Scientist: The target is the alpha-ketoglutarate-dependent dioxygenase AlkB from Alteromonadales, and the binder is a nanobody, numbered sequentially along its chain.

Target: MQQDMFSTHSKRLVLQPMVDANVLYMVNFIDDPQATELYQNLRQNLSWRQDSIKMYGKSVKIPRLQAWYGDPEAKYTYSGLDMTPMPWNDALMNIKYDLEELCDTRFNSVLANYYRDGQDSMGWHADNEPELGEKPVIASVTLGQARDFDFRHNVTGEKVRFTLQNGSLLLMKGSTQRYWQHALPKRMRANCGRINLTFRNILQ

Starting design: DVQLQESGGGLVQAGGSLRLSCAASGSLSYFYTVGWWRQAPGKEREFVARIRLTGDIDLADSVKGRFTISIDSAENTLALQMNRLKPEDTAVYYCFASRGGEYWGQGTQVTVSS

Modelled complex:
Amino acid sequence: MQQDMFSTHSKRLVLQPMVDANVLYMVNFIDDPQATELYQNLRQNLSWRQDSIKMYGKSVKIPRLQAWYGDPEAKYTYSGLDMTPMPWNDALMNIKYDLEELCDTRFNSVLANYYRDGQDSMGWHADNEPELGEKPVIASVTLGQARDFDFRHNVTGEKVRFTLQNGSLLLMKGSTQRYWQHALPKRMRANCGRINLTFRNILQ
Amino acid sequence: DVQLQESGGGLVQAGGSLRLSCAASGSLSYFYTVGWWRQAPGKEREFVARIRLTGDIDLADSVKGRFTISIDSAENTLALQMNRLKPEDTAVYYCFASRGGEYWGQGTQVTVSS
């Protein structure tokens, strides 16, 4: 029986045919039962908060919850305030070690995004802040409800869509953040929650 | 429980070529890193080449341009093509794999005569 083109029983990272990018996708980076258990644990235990941003002069809650964990040196200053991540817990630390070995790089930060249901979303952006460096390695782990995840090329407008599965790994490397933006669109048929764990190395 | 078995070693004259192969009892794509290390008599084991699950390939400076590492997914084997061999390449060559722990083959002797 043939599995789909992105699903293998051998847990293979598959390079995606995207110009000006280096994007790899692996289903079952964390096996489904373990990923589901991890989803429930993190949903219950992470220090979730819903921040606000200014939009057209108004304070608007972002359409998701966030929790930030990492090494003490991964802090930054926002609007004159020093921001420090929460210390790693065992669950996040174990994933970090696996990713560090897989990617041969250090990760000192993880931003967890909790999309409570399909009405929560993330708009178009790139992970291209200066403190991430010129060619950041970004590892994104999905837990819970599968969701569509869109890429759009900054110049050509080419779009590519993934449906990020429970326990999957999306690895973004090279010039991806320079030439592509990404988004998590609303999906009214998605009735369950999704946690995304975005591992990054914040440069000093 | 993964077992690694090397083959293809032997005696070759300087300037010649050899192809080493490593068969694995489990899928090579399970590991985050697979590769080759070598140990010459009286020396410590040293890195030769590796392929990461990301597809990244690293080669030791001493073998760049001469050695090529590859995976045959259909045969589930890791290969090391060694060209323009030098007497300094004489060593026992070990297949290596890692994911949370290290796995080593028994080694295969490569001897390069001048």

How does it sit?

Colleague: It has no reliably placed position on the target. All structures and binding changes here are computed, not measured.

Scientist: What happens with S29D+L53Q?

Colleague: That gives a large predicted gain and becomes the running best. The binder now settles into a defined pose. In CDR1, Asp29 packs against target Arg12 and forms a salt bridge with it. In CDR2, Gln53 rests on target Leu102 and hydrogen-bonds to the backbone of Lys11 and Leu13, which a leucine side chain cannot do. Both plausibly anchor this target loop, but their contributions can't be separated.

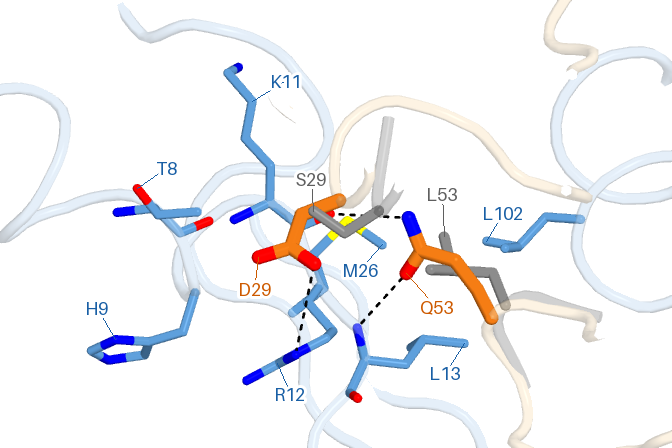
S29D+L53Q near target Lys11, Arg12, Leu13 and Leu102, with old side chains gray, new ones orange and target residues blue. These views use one predicted model apiece and draw its polar contacts as dashes; only those that persist from model to model count as bonds in the text.

Scientist: And Y32R+S98N?

Colleague: This mutant ranks far worse and loses its defined pose. Tyr32, in CDR1, was lying against the target helix at Asp98, Glu101 and Leu102, and hydrogen-bonding to that aspartate. Binder Ser98, in CDR3, only grazed target Glu101. Losing the tyrosine's broad ring seems the likelier cause, even though arginine could complement those acids.

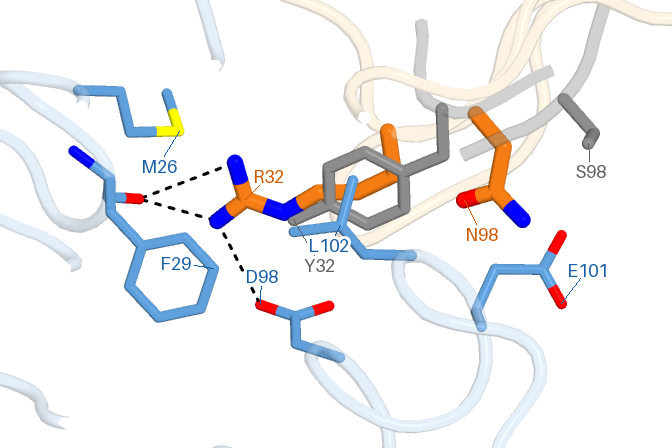
Y32R+S98N beside target Asp98, Glu101 and Leu102.

Scientist: What about Y32F+R99L?

Colleague: It comes out far behind in the prediction, with no dependable placement. Phenylalanine keeps the binder's ring but drops the hydroxyl that bonded to target Asp98. Leucine removes a CDR3 positive charge that lightly touched target Phe29, Asp98 and Glu101. Either could matter.

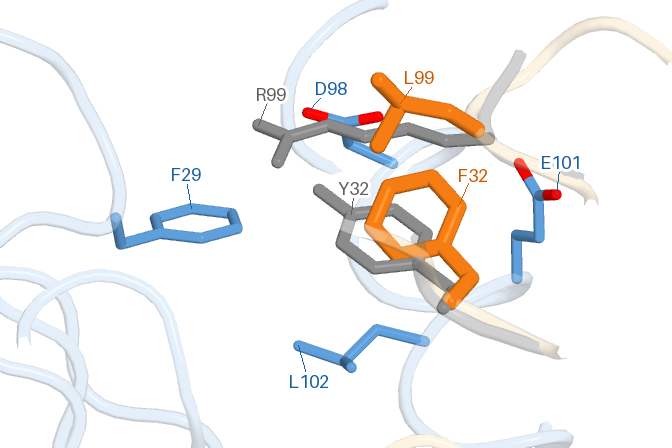
Y32F+R99L overlaid on the earlier pose, with target Phe29, Asp98 and Glu101.

Scientist: How does S27L+R52A fare?

Colleague: It is expected to be a weaker binder. In CDR1, Leu27 brushes target Thr8, as the serine did, and also His9. In CDR2, Arg52 packed and formed a salt bridge with target Asp104, whereas alanine makes no lasting contact. Binder Arg50 takes over the bridge, while Gln53 gains packing on target Arg12 but loses its bond to Lys11. The rearrangement apparently falls short of compensating.

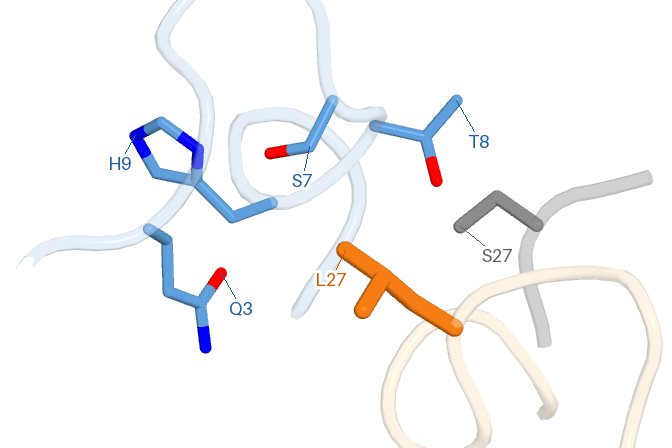
S27L near target Thr8 and His9.

Scientist: What does Y32R+R52K do?

Colleague: The predicted loss is large, and the pose becomes uncertain. Lysine retains the charge that binder Arg52 offered target Asp104, though with different geometry. Tyr32's packing on the target helix is given up again, making it the common suspect.

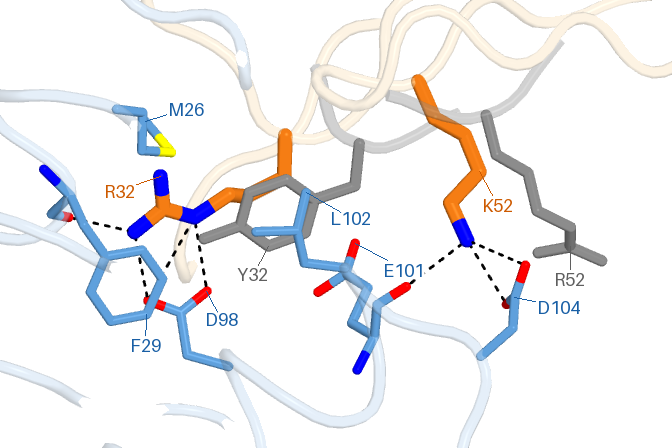
Y32R+R52K with target Asp98, Glu101, Leu102 and Asp104.

Scientist: And D29S+Y32M?

Colleague: It ranks far worse, with no settled pose. Serine cannot reproduce binder Asp29's salt bridge to target Arg12, and methionine has neither Tyr32's flat ring nor its hydroxyl. Two CDR1 contacts change together, so the blame can't be assigned.

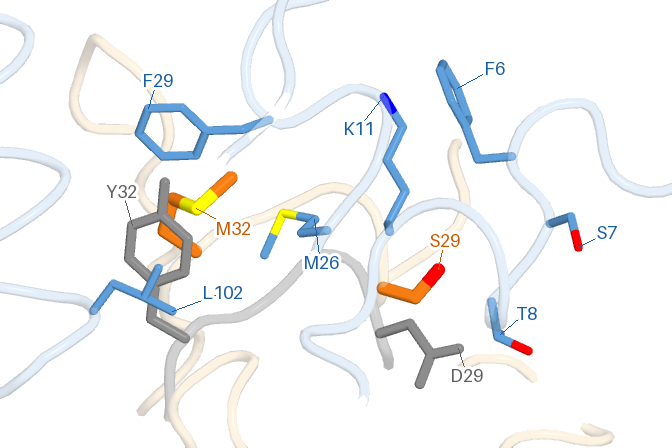
D29S+Y32M near target Thr8, Lys11, Phe29 and Leu102.

Scientist: What about S27T+T54I?

Colleague: This one comes out ahead in the prediction, and both substitutions enter the running best. Binder Thr27 makes no steady contact. In CDR2, Thr54 only skimmed a largely nonpolar target patch including Leu13, Leu24, Leu102, Cys103 and Leu171, whereas Ile54 packs against Cys103. That hydrophobic fit may explain the gain. Binder Arg99 also gains a hydrogen bond to the backbone of target Phe29, although binder Asp56 loses its salt bridge to target Lys173 and sits near the like-charged Asp104.

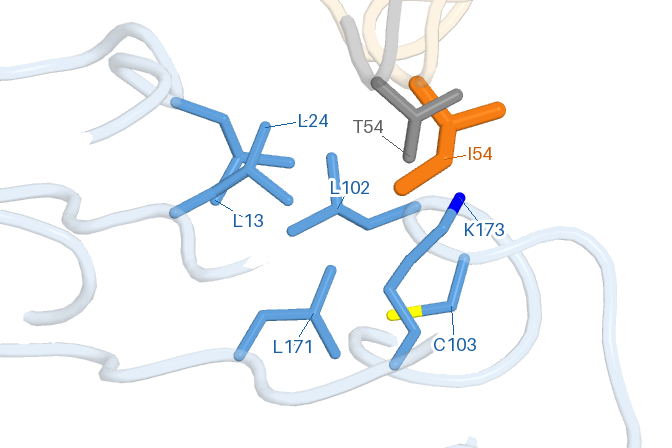
T54I among target Leu13, Leu24, Leu102, Cys103 and Leu171.

Scientist: How about S98D+R99Y?

Colleague: The mutant is expected to be a much weaker binder and can't be placed reliably. In the running best, Ser98 hydrogen-bonds to target Glu101, so aspartate there would put acid against acid. Tyrosine also replaces the arginine that bonded to the backbone of target Phe29. Making CDR3 more negative probably suits this acidic helix poorly.

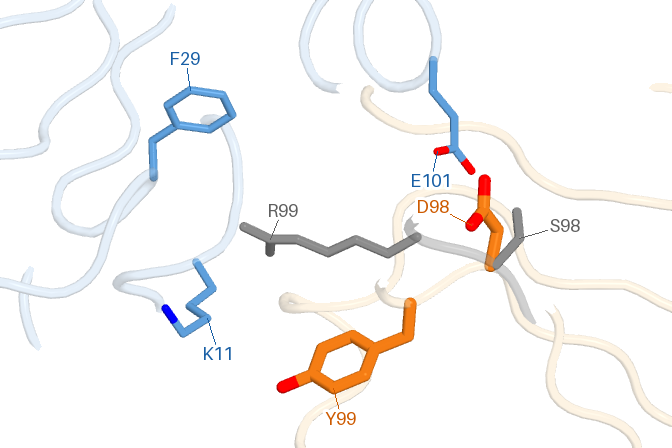
S98D+R99Y overlaid on the earlier pose, with target Lys11, Phe29 and Glu101.

Scientist: And D29S+Q53K?

Colleague: Another large predicted loss, without a defined pose. Binder Asp29 was holding target Arg12 and hydrogen-bonding to His9, while Gln53 bonded to the same loop's backbone. The mutant removes an acid and adds a positive charge near target Lys11 and Arg12, which may repel it.

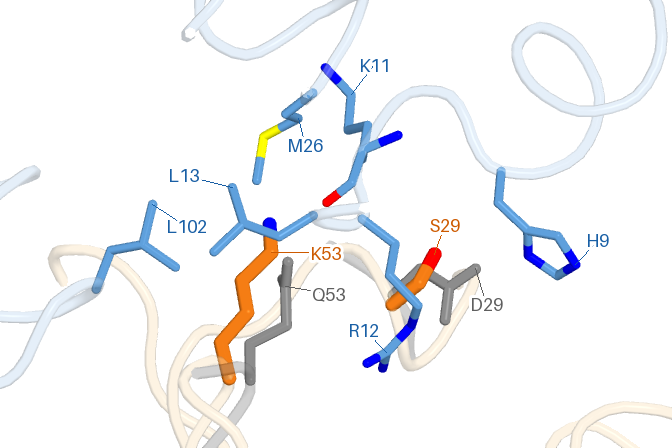
D29S+Q53K overlaid on the earlier pose, with target His9, Lys11, Arg12 and Leu13.

Scientist: What happens with D29N+Y32H?

Colleague: It ranks far worse, and its placement is unresolved. Asparagine keeps binder Asp29's shape but cannot form a salt bridge with target Arg12. Histidine offers the target helix a smaller, more polar ring than Tyr32. Similar-looking side chains don't suffice in this pairing.

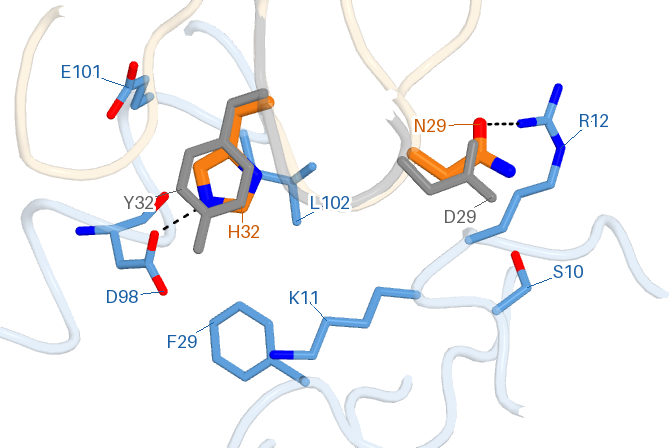
D29N+Y32H near target Arg12, Asp98, Glu101 and Leu102.

Scientist: And Y32F+S98D?

Colleague: The prediction puts it far behind, again with no clear pose. In this running best, Tyr32 packs on the helix without its earlier hydrogen bond, so phenylalanine looks mild. Replacing binder Ser98 with an acid beside target Glu101 may be the greater problem, but neither substitution is tested alone.

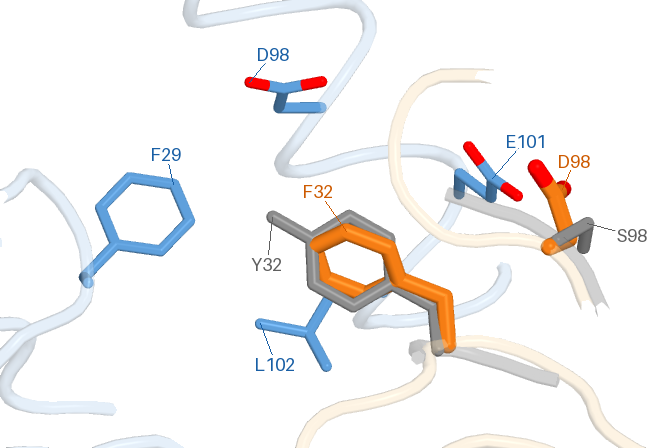
Y32F+S98D overlaid on the earlier pose, with target Asp98, Glu101 and Leu102.

Scientist: What does Q53F+I54T give?

Colleague: A predicted loss, in a different pose. Binder Phe53 packs on target Lys11, Glu101 and Leu102, but lacks glutamine's hydrogen bonds to the loop backbone. Binder Thr54 packs and hydrogen-bonds with target Glu101, where isoleucine had rested on Cys103. The new contacts seem a poorer set.

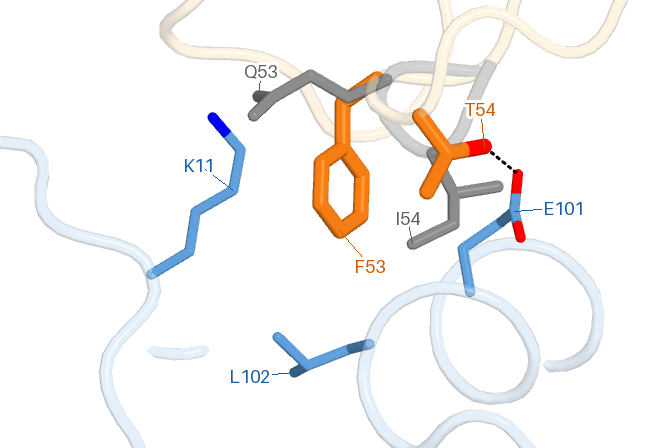
Q53F+I54T with the old binder overlaid on the new pose, beside target Lys11, Glu101 and Leu102.

Scientist: And Q53L+I54T?

Colleague: That is expected to be a far weaker binder. Leu53 packs on target Met26 and Leu102, and Thr54 on Leu13 and Leu102. Binder Asp56 regains its bridge to target Lys173 and Asp29 bonds to target Ser10, but the backbone bonds from Gln53 and Arg99 are gone. Since threonine was tolerated alongside Gln53 earlier, I infer that nonpolar packing is a poor replacement for the glutamine's bonds.

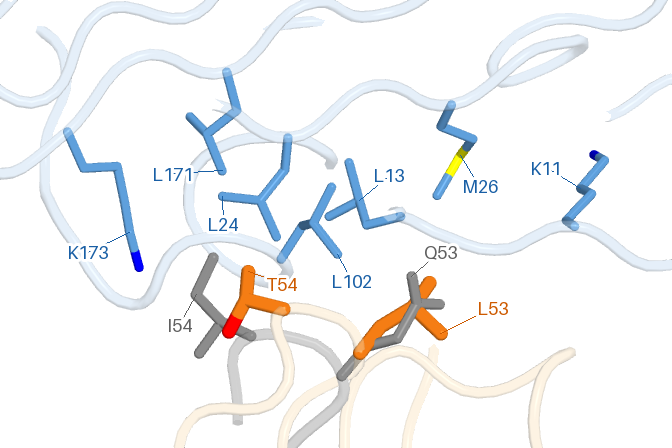
Q53L+I54T among target Lys11, Leu13, Met26 and Leu102.

Scientist: How does D29G+I54Y fare?

Colleague: It ranks far worse and has no settled pose. Glycine removes the binder side chain that engaged target His9 and Arg12. Tyrosine may also be too bulky where Ile54 meets target Cys103.

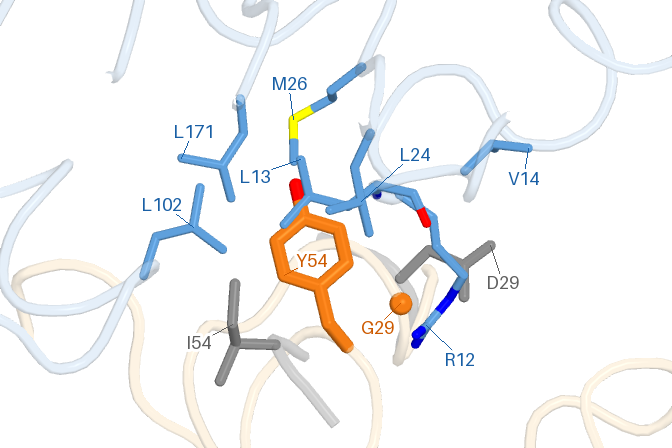
D29G+I54Y overlaid on the earlier pose, with target Arg12, Leu13, Leu24 and Leu102.

Scientist: What about R99K+G100R?

Colleague: The predicted gain is large, so this becomes the running best. Binder Gly100 offered only a backbone hydrogen bond to target Glu101. Arg100 keeps it, packs on target Tyr97 and Asp98, forms a salt bridge with Asp98, and hydrogen-bonds to Asn94's side chain and backbone. Binder Lys99 loses the bond to target Phe29 and remains near the like-charged Lys11. The contacts point to Arg100, a long cation lying along an acidic helix, though the two substitutions arrive together.

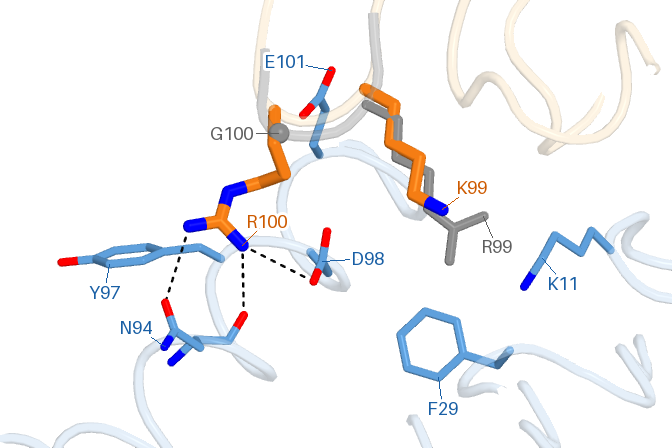
R99K+G100R with target Asn94, Tyr97, Asp98 and Glu101.

Scientist: And D29Y+R52Q?

Colleague: It comes out about level in the prediction, and the running best stays. Binder Tyr29 still packs on target Lys11 and Arg12, but without the salt bridge or the His9 bond. Gln52 replaces the bridge to target Asp104 with a hydrogen bond, and Gln53 stops packing on target Arg12. So neither salt bridge appears essential in this background, perhaps because packing and a neutral hydrogen bond can stand in.

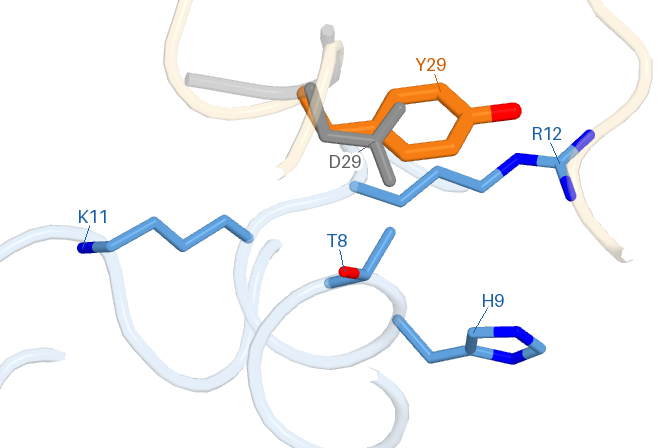
D29Y beside target His9, Lys11 and Arg12.

Scientist: What does R52W+I54F do?

Colleague: It brings a large predicted loss and an uncertain pose. Tryptophan replaces the binder's flexible polar partner for target Asp104, and phenylalanine replaces the isoleucine against target Cys103. Two rigid rings may crowd this part of CDR2.

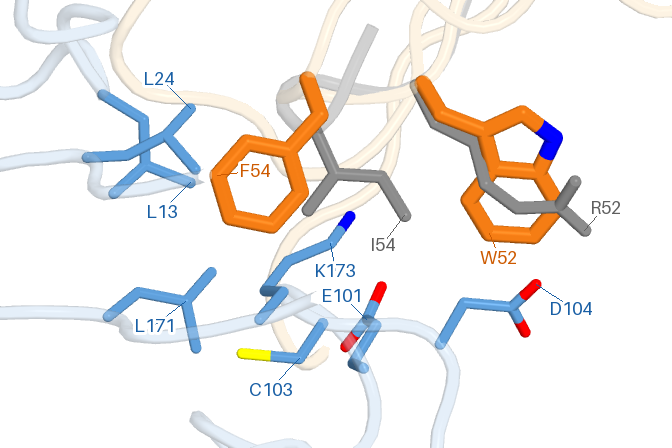
R52W+I54F overlaid on the earlier pose, with target Cys103 and Asp104.

Scientist: Which design is best overall?

Colleague: The one carrying S27T+S29D+L53Q+T54I+R99K+G100R. It ranks far better than the start, and its interface is confidently predicted.

Final design: DVQLQESGGGLVQAGGSLRLSCAASGTLDYFYTVGWWRQAPGKEREFVARIRQIGDIDLADSVKGRFTISIDSAENTLALQMNRLKPEDTAVYYCFASKRGEYWGQGTQVTVSS

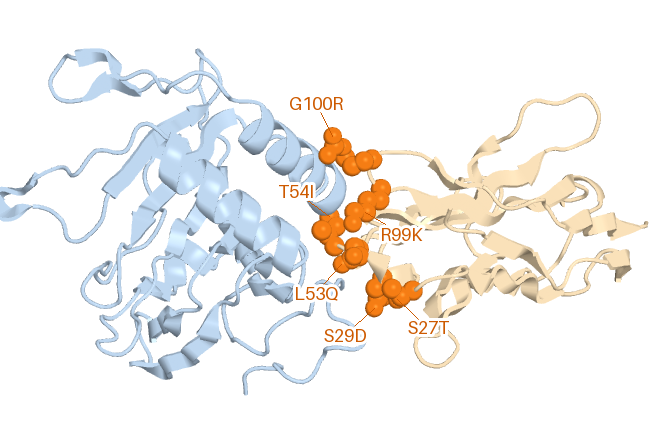
The whole final complex, with the target pale blue, the binder pale orange and side chains that differ from the start as orange spheres.

Scientist: So what does this target want from a binder?

Colleague: The predictions favor gripping both the target's His9 to Leu13 loop and its Asn94 to Asp104 stretch. At the loop, they favor binder Gln53 bonding to the backbone, and a residue at 29 that packs on target Arg12, either aspartate or, in one pairing, tyrosine. Along the helix, they favor binder Tyr32 for packing, Ser98 as a neutral partner for target Glu101, a basic residue at 99, and Arg100 reaching target Asn94, Tyr97 and Asp98. Beyond that, they favor binder Ile54 against target Cys103, and arginine or possibly glutamine at 52 facing target Asp104.

They argue against replacing binder Tyr32 or Gln53, shrinking residue 29, putting an acid at 98, or placing bulky rings at 52 and 54. Every mutant changes two residues, so each of these preferences remains an inference.